# Mutating a minibinder against an archaeal PIN domain protein

Target, a PIN domain-containing protein from Archaea: MKYKFIVDENIFYCAIRGVDEYDSIDTSSARFLAYLLKNCHKIYVDSECNRCYEKTIKNKLKYMSKNEPVLPQVDLLIQNIFHTSEKIIREFSDSLQFPDEAAIPRKDVYIARCANHFSAKIITLDKDFRDAVNNHAFLKQNGVKALHPKDAIKLVSEA

Starting minibinder, 72 residues: MSELARRILRLDPDSEEFSRLMKEFIRQVFKSREQVDDFIELLDVLEALANEGKRRRFRKAKELAREVRRER

Folding the sequences together gives this model.
């Protein structure tokens, strides 16, 4: 089965560092991205998510690769995801607002809009964001769900 | 720790220095059997993704991780 993913930026940072959201050793972000690259799943971005990817994530990941790599084998994995055009599906449009956005943390609303547009799974290390998405009636009905990478591995590891 | 990781990347995977430093890296970073098992899983997927030139490196790293796992 082929899944659509909206991948929170911290997944890339934690994948290279080999840690979870608490800086404890955890390779689940790296394993999720490795399986995503190996299998037929795709990352989706709208205009706002793509701006974040191009301007913030790429520059920070380049800096981290030169200065702070913890899992040296993962750096190449991340580069391959960003350089392989068929893995990131870019739609250069703004995603529409959805009902009751106030129930979603303000800093994360743009991610939730993108996920709602694509009916996608959100992969994020932020528990409050996951809980807000998964308890949101409209997002749930539209097929949106948020997962920690350790739970998402079950989805992406299936060929 | 990042300096050790970068040194390992530049080494020939067949060298004794690669074996020594990679095992030291795995021992220092992954403290539990579960963490080592997760790292082996990661290396297995990376090996499947690798071109022929890099596949040997991931295979060797998996062998060394299994050796460290047996120490636990």
């Amino acid at each position: 089965m082929k899944y659509k993913f909206i991948v929170d930026e911290n997944i890339f940072y934690c994948a290279i560092r080999g840690v979870d959201e608490y800086d404890s050793i955890d390779t689940s972000s790296a394993r999720f991205l490795a399986y995503l690259l190996k299998n037929c799943h795709k990352i989706y971005v709208d205009s706002e998510c793509n701006r974040c990817y191009e301007k913030t994530i790429k520059n920070k990941l380049k800096y981290m690769s030169k200065n702070e790599p913890v899992l040296p084998q993962v750096d190449l994995l991340i580069q391959n995801i960003f350089h392989t055009s068929e893995k990131i599906i870019r739609e250069f449009s703004d995603s529409l607002q959805f009902p009751d956005e106030a129930a979603i943390p303000r800093k994360d609303v743009y991610i939730a809009r993108c996920a709602n547009h694509f009916s996608a799974k959100i992969i994020t290390l932020d528990k409050d964001f996951r809980d807000a998405v998964n308890n949101h009636a409209f997002l749930k009905q539209n097929g949106v769900k948020a997962l920690h990478p350790k739970d998402a591995i079950k989805l992406v590891s299936e060929a | 720790m990042s300096e050790l990781a970068r040194r390992i990347l530049r080494l020939d995977p067949d060298s004794e220095e690669f074996s020594r430093l990679m095992k030291e890296f795995i021992r220092q970073v992954f403290k539990s059997r579960e963490q080592v098992d997760d790292f082996i899983e990661l290396l297995d997927v990376l090996e499947a993704l690798a071109n022929e030139g890099k596949r040997r490196r991931f295979r060797k790293a998996k062998e060394l991780a299994r050796e460290v796992r047996r120490e636990r």

The site had two main parts. Binder helix 3 lay along the target helix carrying A30, R31, A34, Y35 and K38, while binder helices 1 and 2 met the target loop around V70 to Q73. Nearby, the binder also touched target I25, T27, L76 and L77.

All structures and binding effects described here were computed, not measured. Each round mutated the template, meaning the best design so far.

## Round 1: L46M

L46M left predicted binding essentially unchanged. In binder helix 3, leucine had rested against target Q73 and L77; the more flexible methionine touched Q73 and V74. One hydrophobic contact apparently substituted for another, and the starting design remained the template.

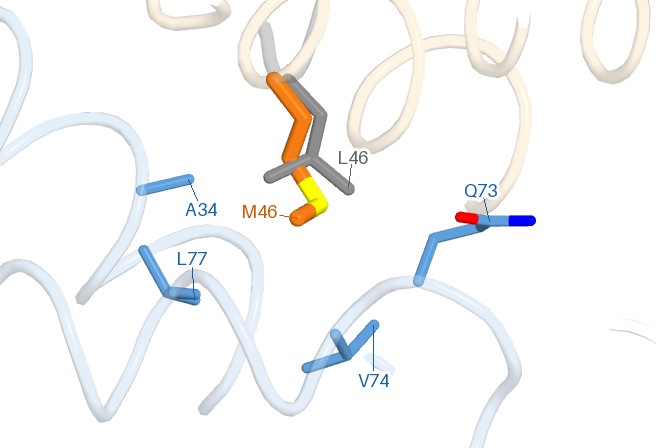
L46M near target Q73, V74 and L77, with the old side chain gray, the new one orange and target residues blue. In every panel, a dashed line is a polar contact in that particular model; a bond that most other predictions lack is treated as absent in the text.

## Round 2: A5S, L46M and L49I

Together, A5S, L46M and L49I came out ahead in the prediction. In helix 1, S5 kept alanine's contact with target P72 and added a hydrogen bond to the target V70 backbone. In helix 3, M46 touched target Q73, while I49 retained target L37 and K38 but lost A34.

Since L46M alone had been neutral, the gain plausibly involved S5 or I49, which were not tested separately. All three mutations entered the template.

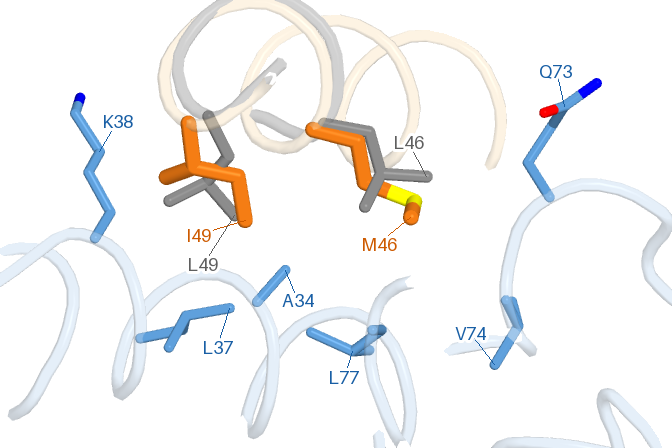
L49I and L46M beside target A34, L37, K38, Q73 and L77.

## Round 3: L9D

L9D was predicted to improve binding. Leucine in helix 1 had leaned on target P72 and Q73. Aspartate kept the P72 contact and formed a hydrogen bond to the Q73 backbone, which may have outweighed repulsion from nearby target D75. Neighboring contacts also rearranged, with binder M22 reaching target P72 and binder M46 moving from target Q73 to L76. D9 was carried forward.

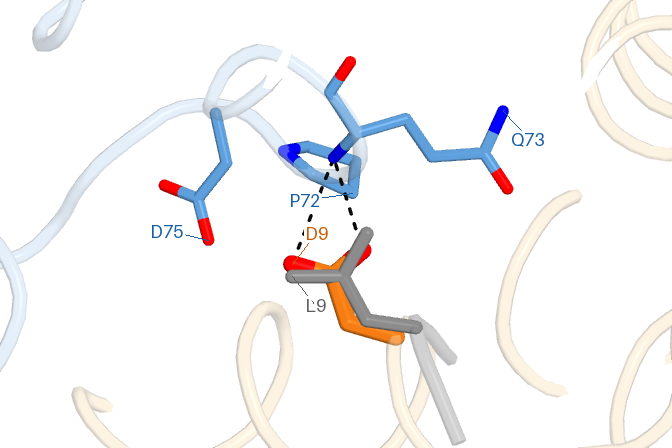
L9D beside target P72, Q73 and D75.

## Round 4: F18L, M22Q and F30T

The combination of F18L, M22Q and F30T came out far behind in the prediction. In helix 2, L18 lost a marginal contact with target Q73, and Q22 left target P72. In the following loop, T30 only grazed target I25, where phenylalanine had covered I25 and T27. The binder shifted, and its S5 and R6 lost their hydrogen bonds to the target backbone. Reduced hydrophobic packing was a likely cause, and the template was kept.

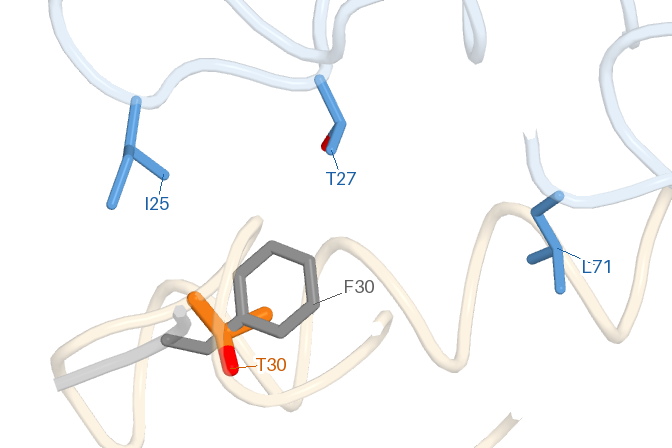
F30T near target I25, T27 and L71.

## Round 5: S2A, V29F and V45T

With S2A, V29F and V45T, predicted binding held about level. Binder A2, near the N-terminus, made fuller contact with target E68. F29 in helix 2 extended beyond target I25 to G18 and L71, while T45 in helix 3 preserved valine's contacts with target A34, Y35 and K38. The extra contacts brought no net benefit, and none of the mutations was retained.

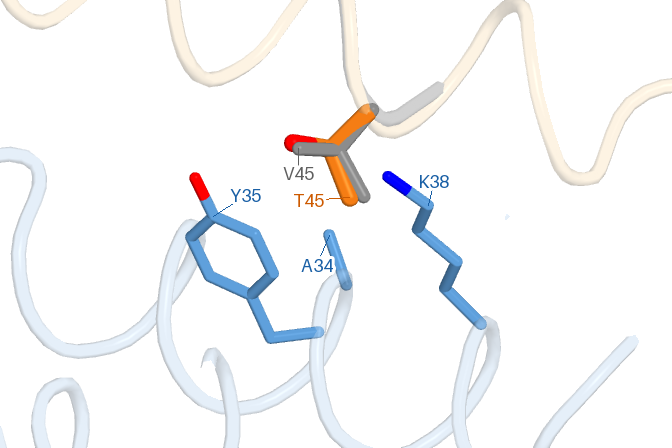
V45T against target A34, Y35 and K38.

## Round 6: V29F, V45T and A48S

V29F, V45T and A48S also made little difference to the prediction. Binder F29 again reached more of the target, now including V70, while S48 in helix 3 loosened its contact with target K38. Threonine has nearly the same branched shape as valine, which probably let it fit at binder position 45. The template stayed.

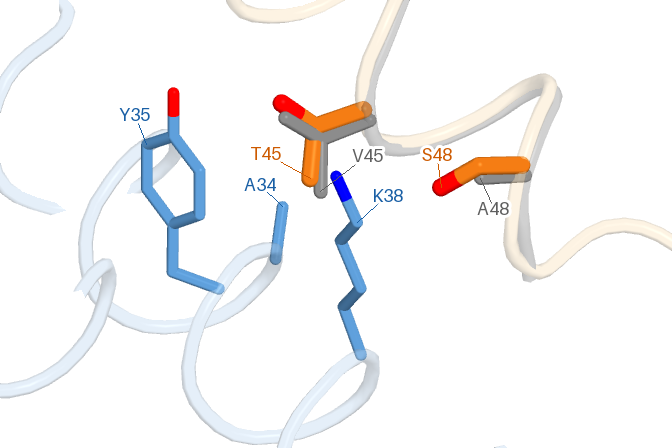
V45T and A48S alongside target A34, Y35 and K38.

## Round 7: I8Q, V45W and M46S

I8Q, V45W and M46S were predicted to impair binding severely. No reliable bound arrangement emerged, so new contacts could not be assessed. In the template, binder I8 touched target P72, V45 met target A34, Y35 and K38, and M46 met target L76 and L77. Making two hydrophobic positions polar while greatly enlarging another could have disrupted both parts of the site. The variant was dropped.

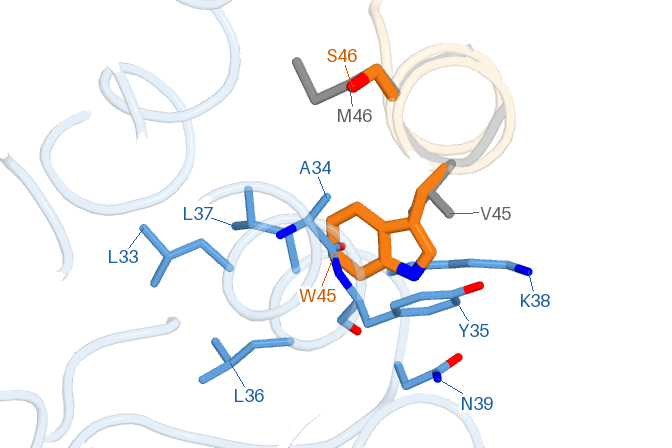
V45W and M46S laid onto the template's pose, near target A34, Y35, L37 and K38.

## Round 8: V29F

On its own, V29F neither boosted nor diminished predicted binding appreciably. The ring added target G18 and L71 to valine's contact with I25. There seemed to be room for it, but touching more of the target did not make a better design, and V29 remained.

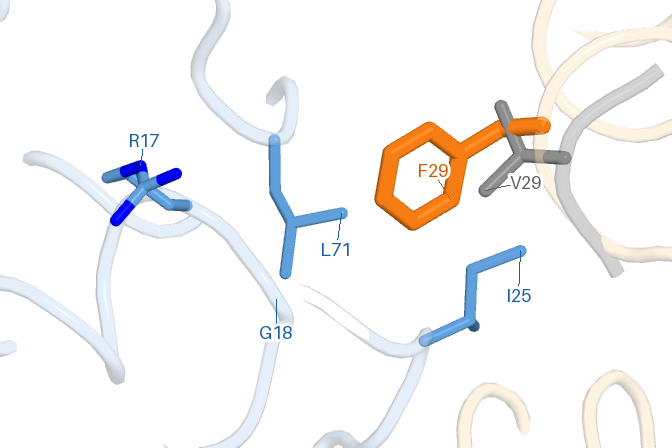
V29F among target G18, I25 and L71.

## Round 9: R6G, Q35Y and F58D

The prediction put R6G, Q35Y and F58D far behind the template, with no trustworthy placement of the binder. Previously, R6 in helix 1 had hydrogen-bonded to the target K66 backbone, Q35 in helix 3 had touched target I25, and F58 in helix 4 had covered target Q73 and L76. Glycine can destabilize helices and aspartate cannot replace aromatic packing, but the individual effects were unresolved. All three were discarded.

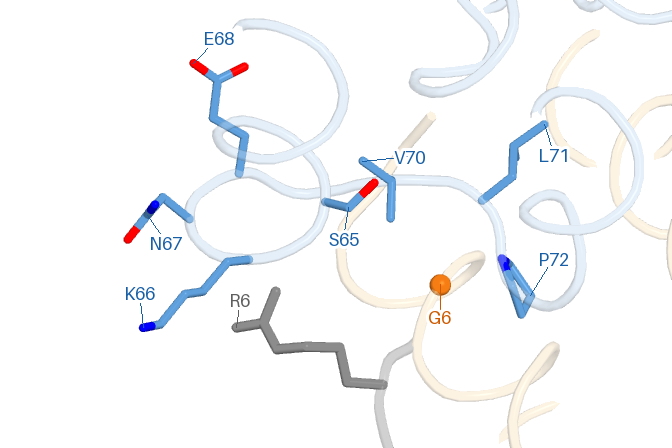
R6G laid onto the template's pose, near target S65 to E68.

## Round 10: A48S

A48S was about neutral for predicted binding. Alanine had sat against target K38, which serine merely brushed. As in round 6, this contact appeared to contribute little, and the template kept A48.

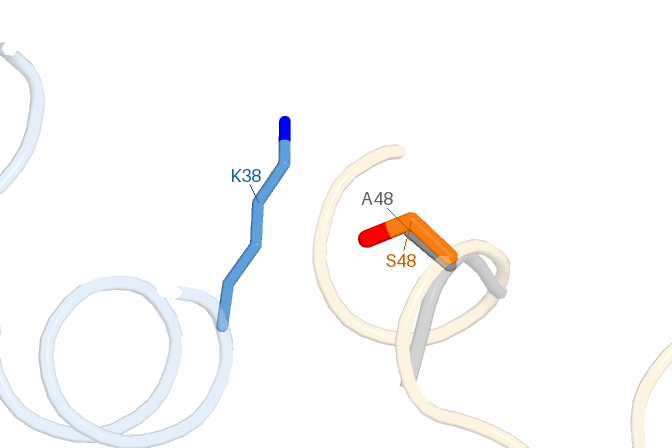
A48S next to target K38.

## Round 11: D9N, L42E and I49L

Predicted binding fell sharply with D9N, L42E and I49L. Binder N9 preserved the hydrogen bond to the target Q73 backbone without aspartate's charge, and L49 regained target A34. In helix 3, E42 still touched target R31 but lost leucine's contact with A30. Placing a charge at this hydrophobic position was the likeliest problem, although it was not tested alone. The template was unchanged.

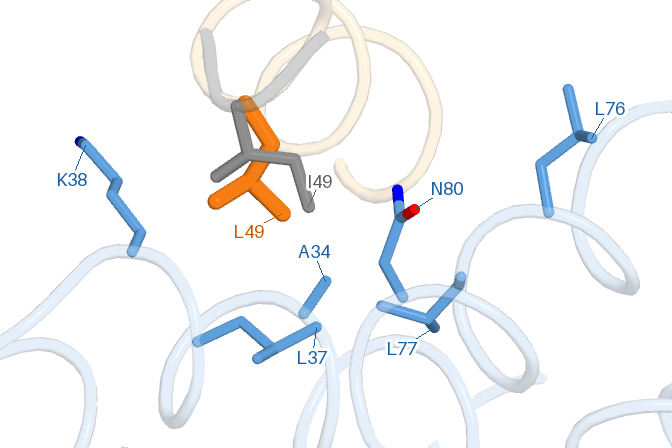
I49L near target A34, L37 and K38.

## Round 12: E41F

E41F was predicted to diminish binding greatly. Glutamate in helix 3 had formed a salt bridge with target R31 and a hydrogen bond with target Y35. Phenylalanine touched both residues but could supply neither interaction, suggesting that the polar pairing mattered more than simple contact. E41 stayed.

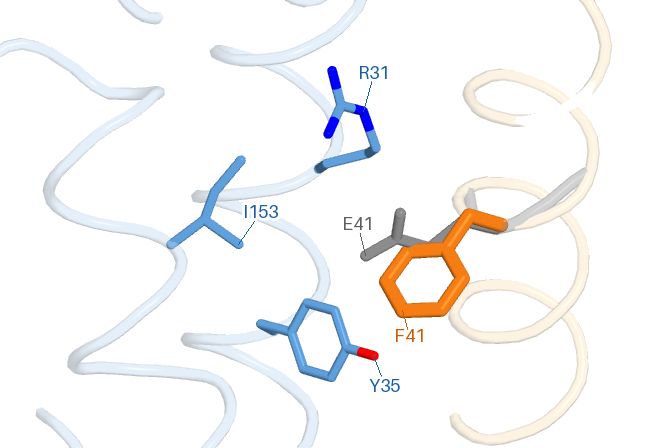
E41F beside target R31, Y35 and I153.

## Round 13: F39Y

F39Y came out roughly even in the prediction. This helix 3 residue lay at the margin of the interface, skimming target T27 as phenylalanine and both T27 and P72 as tyrosine. The added hydroxyl found no hydrogen bond partner on the target, and the mutation was not adopted.

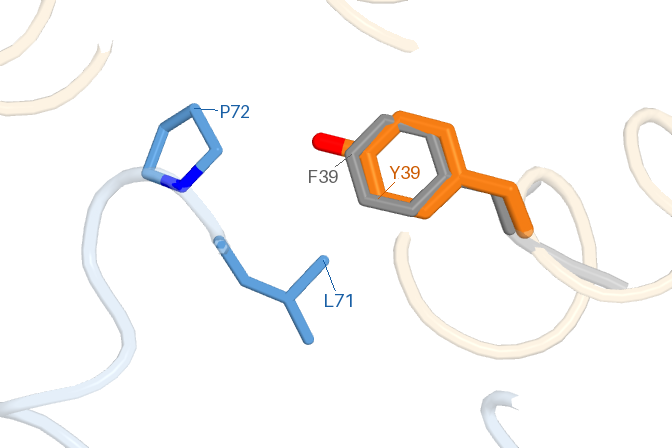
F39Y near target L71 and P72.

## Round 14: D38L

D38L came out behind in the prediction. Leucine in helix 3 maintained contact with target R31 but gave up aspartate's salt bridge. The arginine thus seemed to favor acidic partners at both binder positions 38 and 41, though the penalty here was smaller than for E41F. D38 was kept.

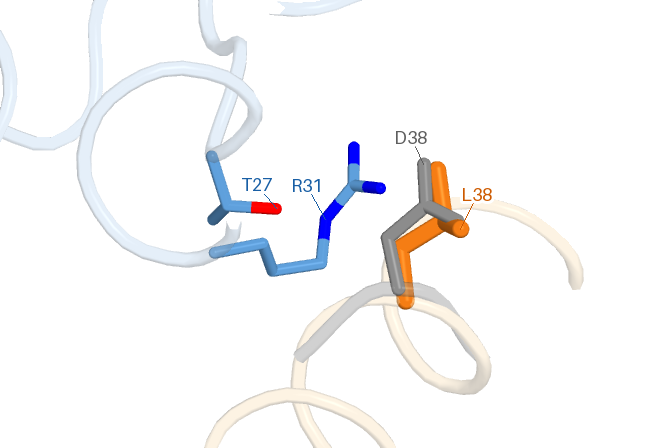
D38L beside target T27 and R31.

## Round 15: I8Q, E41M and I49E

I8Q, E41M and I49E were predicted to impair binding substantially. Binder Q8 lost target P72, M41 lost the salt bridge to target R31 and the hydrogen bond to Y35, and E49 lost contact with target K38 despite their opposite charges. Binder R6 and D9 also gave up their hydrogen bonds to the target backbone. The result was consistent with E41 being important, but any of the mutations could have contributed, and none was kept.

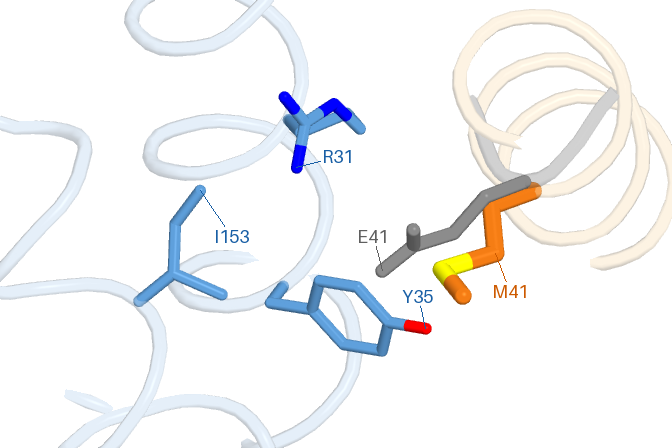
E41M near target R31, Y35 and I153.

## Round 16: V45W

Alone, V45W came out far behind in the prediction. Tryptophan touched the same target residues as valine, A34, Y35 and K38, so the contacts did not explain the loss. Given the tolerance for threonine, excess bulk against the target helix was a reasonable inference. The template retained V45.

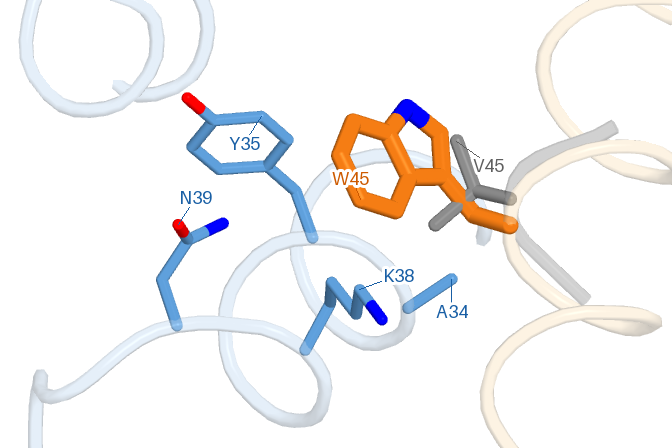
V45W against target A34, Y35, K38 and N39.

## Round 17: D9H, V45L and I49D

A large drop in predicted binding followed D9H, V45L and I49D. Binder H9 lost both target P72 and the hydrogen bond to the Q73 backbone. L45 and D49 each lost target K38, although D49 gained a hydrogen bond to target N80. Binder M46 and F58 also left target L76. The new bond apparently could not offset these scattered losses, and the variant was set aside.

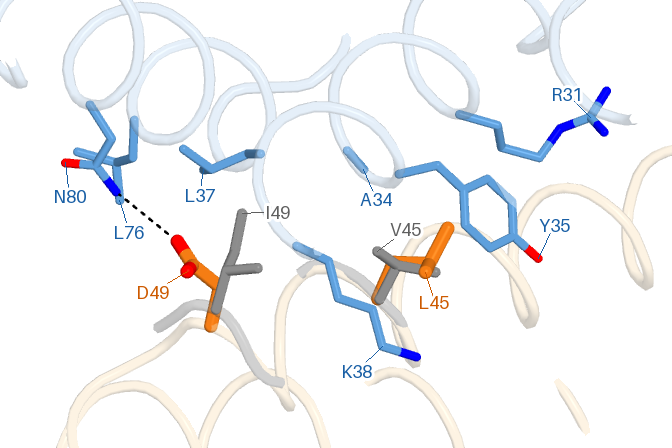
V45L and I49D near target A34, Y35, L37, K38 and N80.

## Round 18: F30Q

F30Q was predicted to diminish binding. Glutamine made only glancing contact with target I25 and L71, where phenylalanine had packed against I25 and T27, and binder R6 lost its hydrogen bond to the target K66 backbone. Together with round 4, this suggested that the patch favored a large hydrophobic side chain. F30 remained.

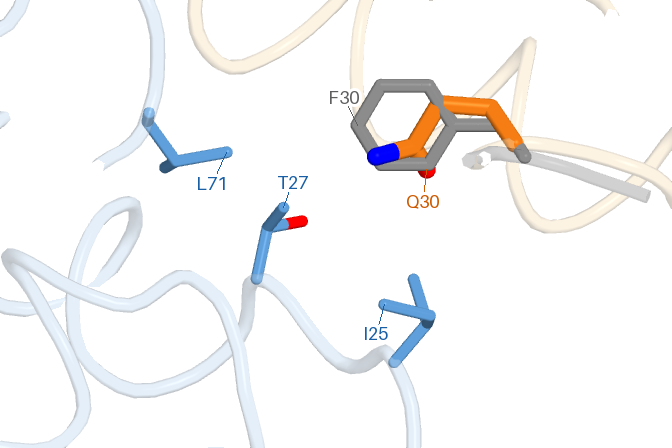
F30Q near target I25, T27 and L71.

## Round 19: R6Q, L42K and A61E

R6Q, L42K and A61E finished far behind in the prediction, without a dependable bound structure. In the template, binder R6 bonded to the target K66 backbone, L42 lay against target A30 and R31, and A61 in helix 4 grazed target Q73. Lysine beside R31 could have been repelled, but the effects could not be separated. The template stood.

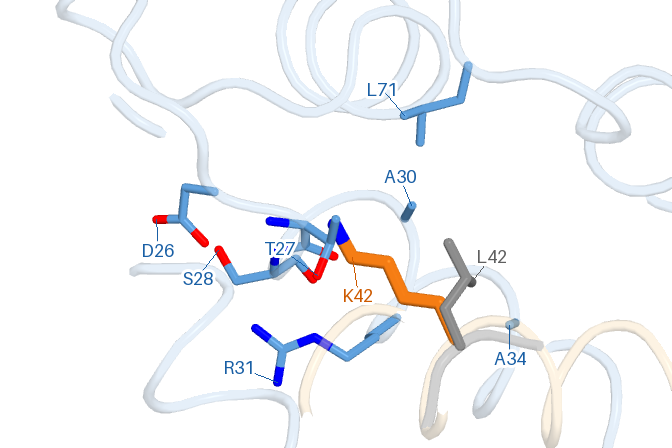
L42K laid onto the template's pose, near target A30, R31 and A34.

## The resulting design

The best design came from round 3 and carried A5S, L9D, L46M and L49I. It came out ahead of the start in the prediction, with a confidently modelled interface.

Final sequence: MSELSRRIDRLDPDSEEFSRLMKEFIRQVFKSREQVDDFIELLDVMEAIANEGKRRRFRKAKELAREVRRER

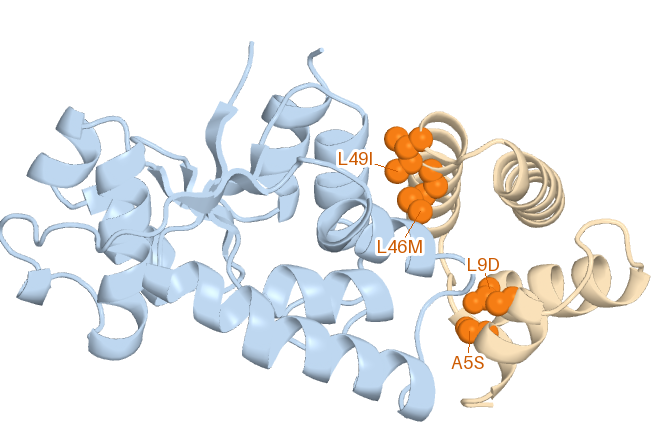
The final complex, with the target pale blue, the binder pale orange and mutated side chains as orange spheres.

## What this target wants from a binder

Along the target's R31 to K38 helix, the predictions favored acidic binder residues D38 and E41, both pairing with target R31 and the glutamate also bonding to target Y35. Binder position 45 suited a compact branched side chain, either valine or threonine. The best design kept binder positions 42, 46 and 49 hydrophobic, although charged or polar replacements there were tested only in combinations.

At the target's K66 to Q73 stretch, the favored design made hydrogen bonds to the backbone through binder S5, R6 and D9, with the clearest evidence for D9. Binder I8, M22 and F25 supplied hydrophobic packing around target P72. Elsewhere, binder F30 was favored over glutamine against target I25 and T27, and binder F58 covered target Q73 and L76.

The predictions argued against hydrophobic replacements for binder D38 or E41, tryptophan at 45, a polar residue at 30 and, less certainly, a charge at 42. The substitutions tried at binder positions 29, 39 and 48 were tolerated but offered no predicted gain.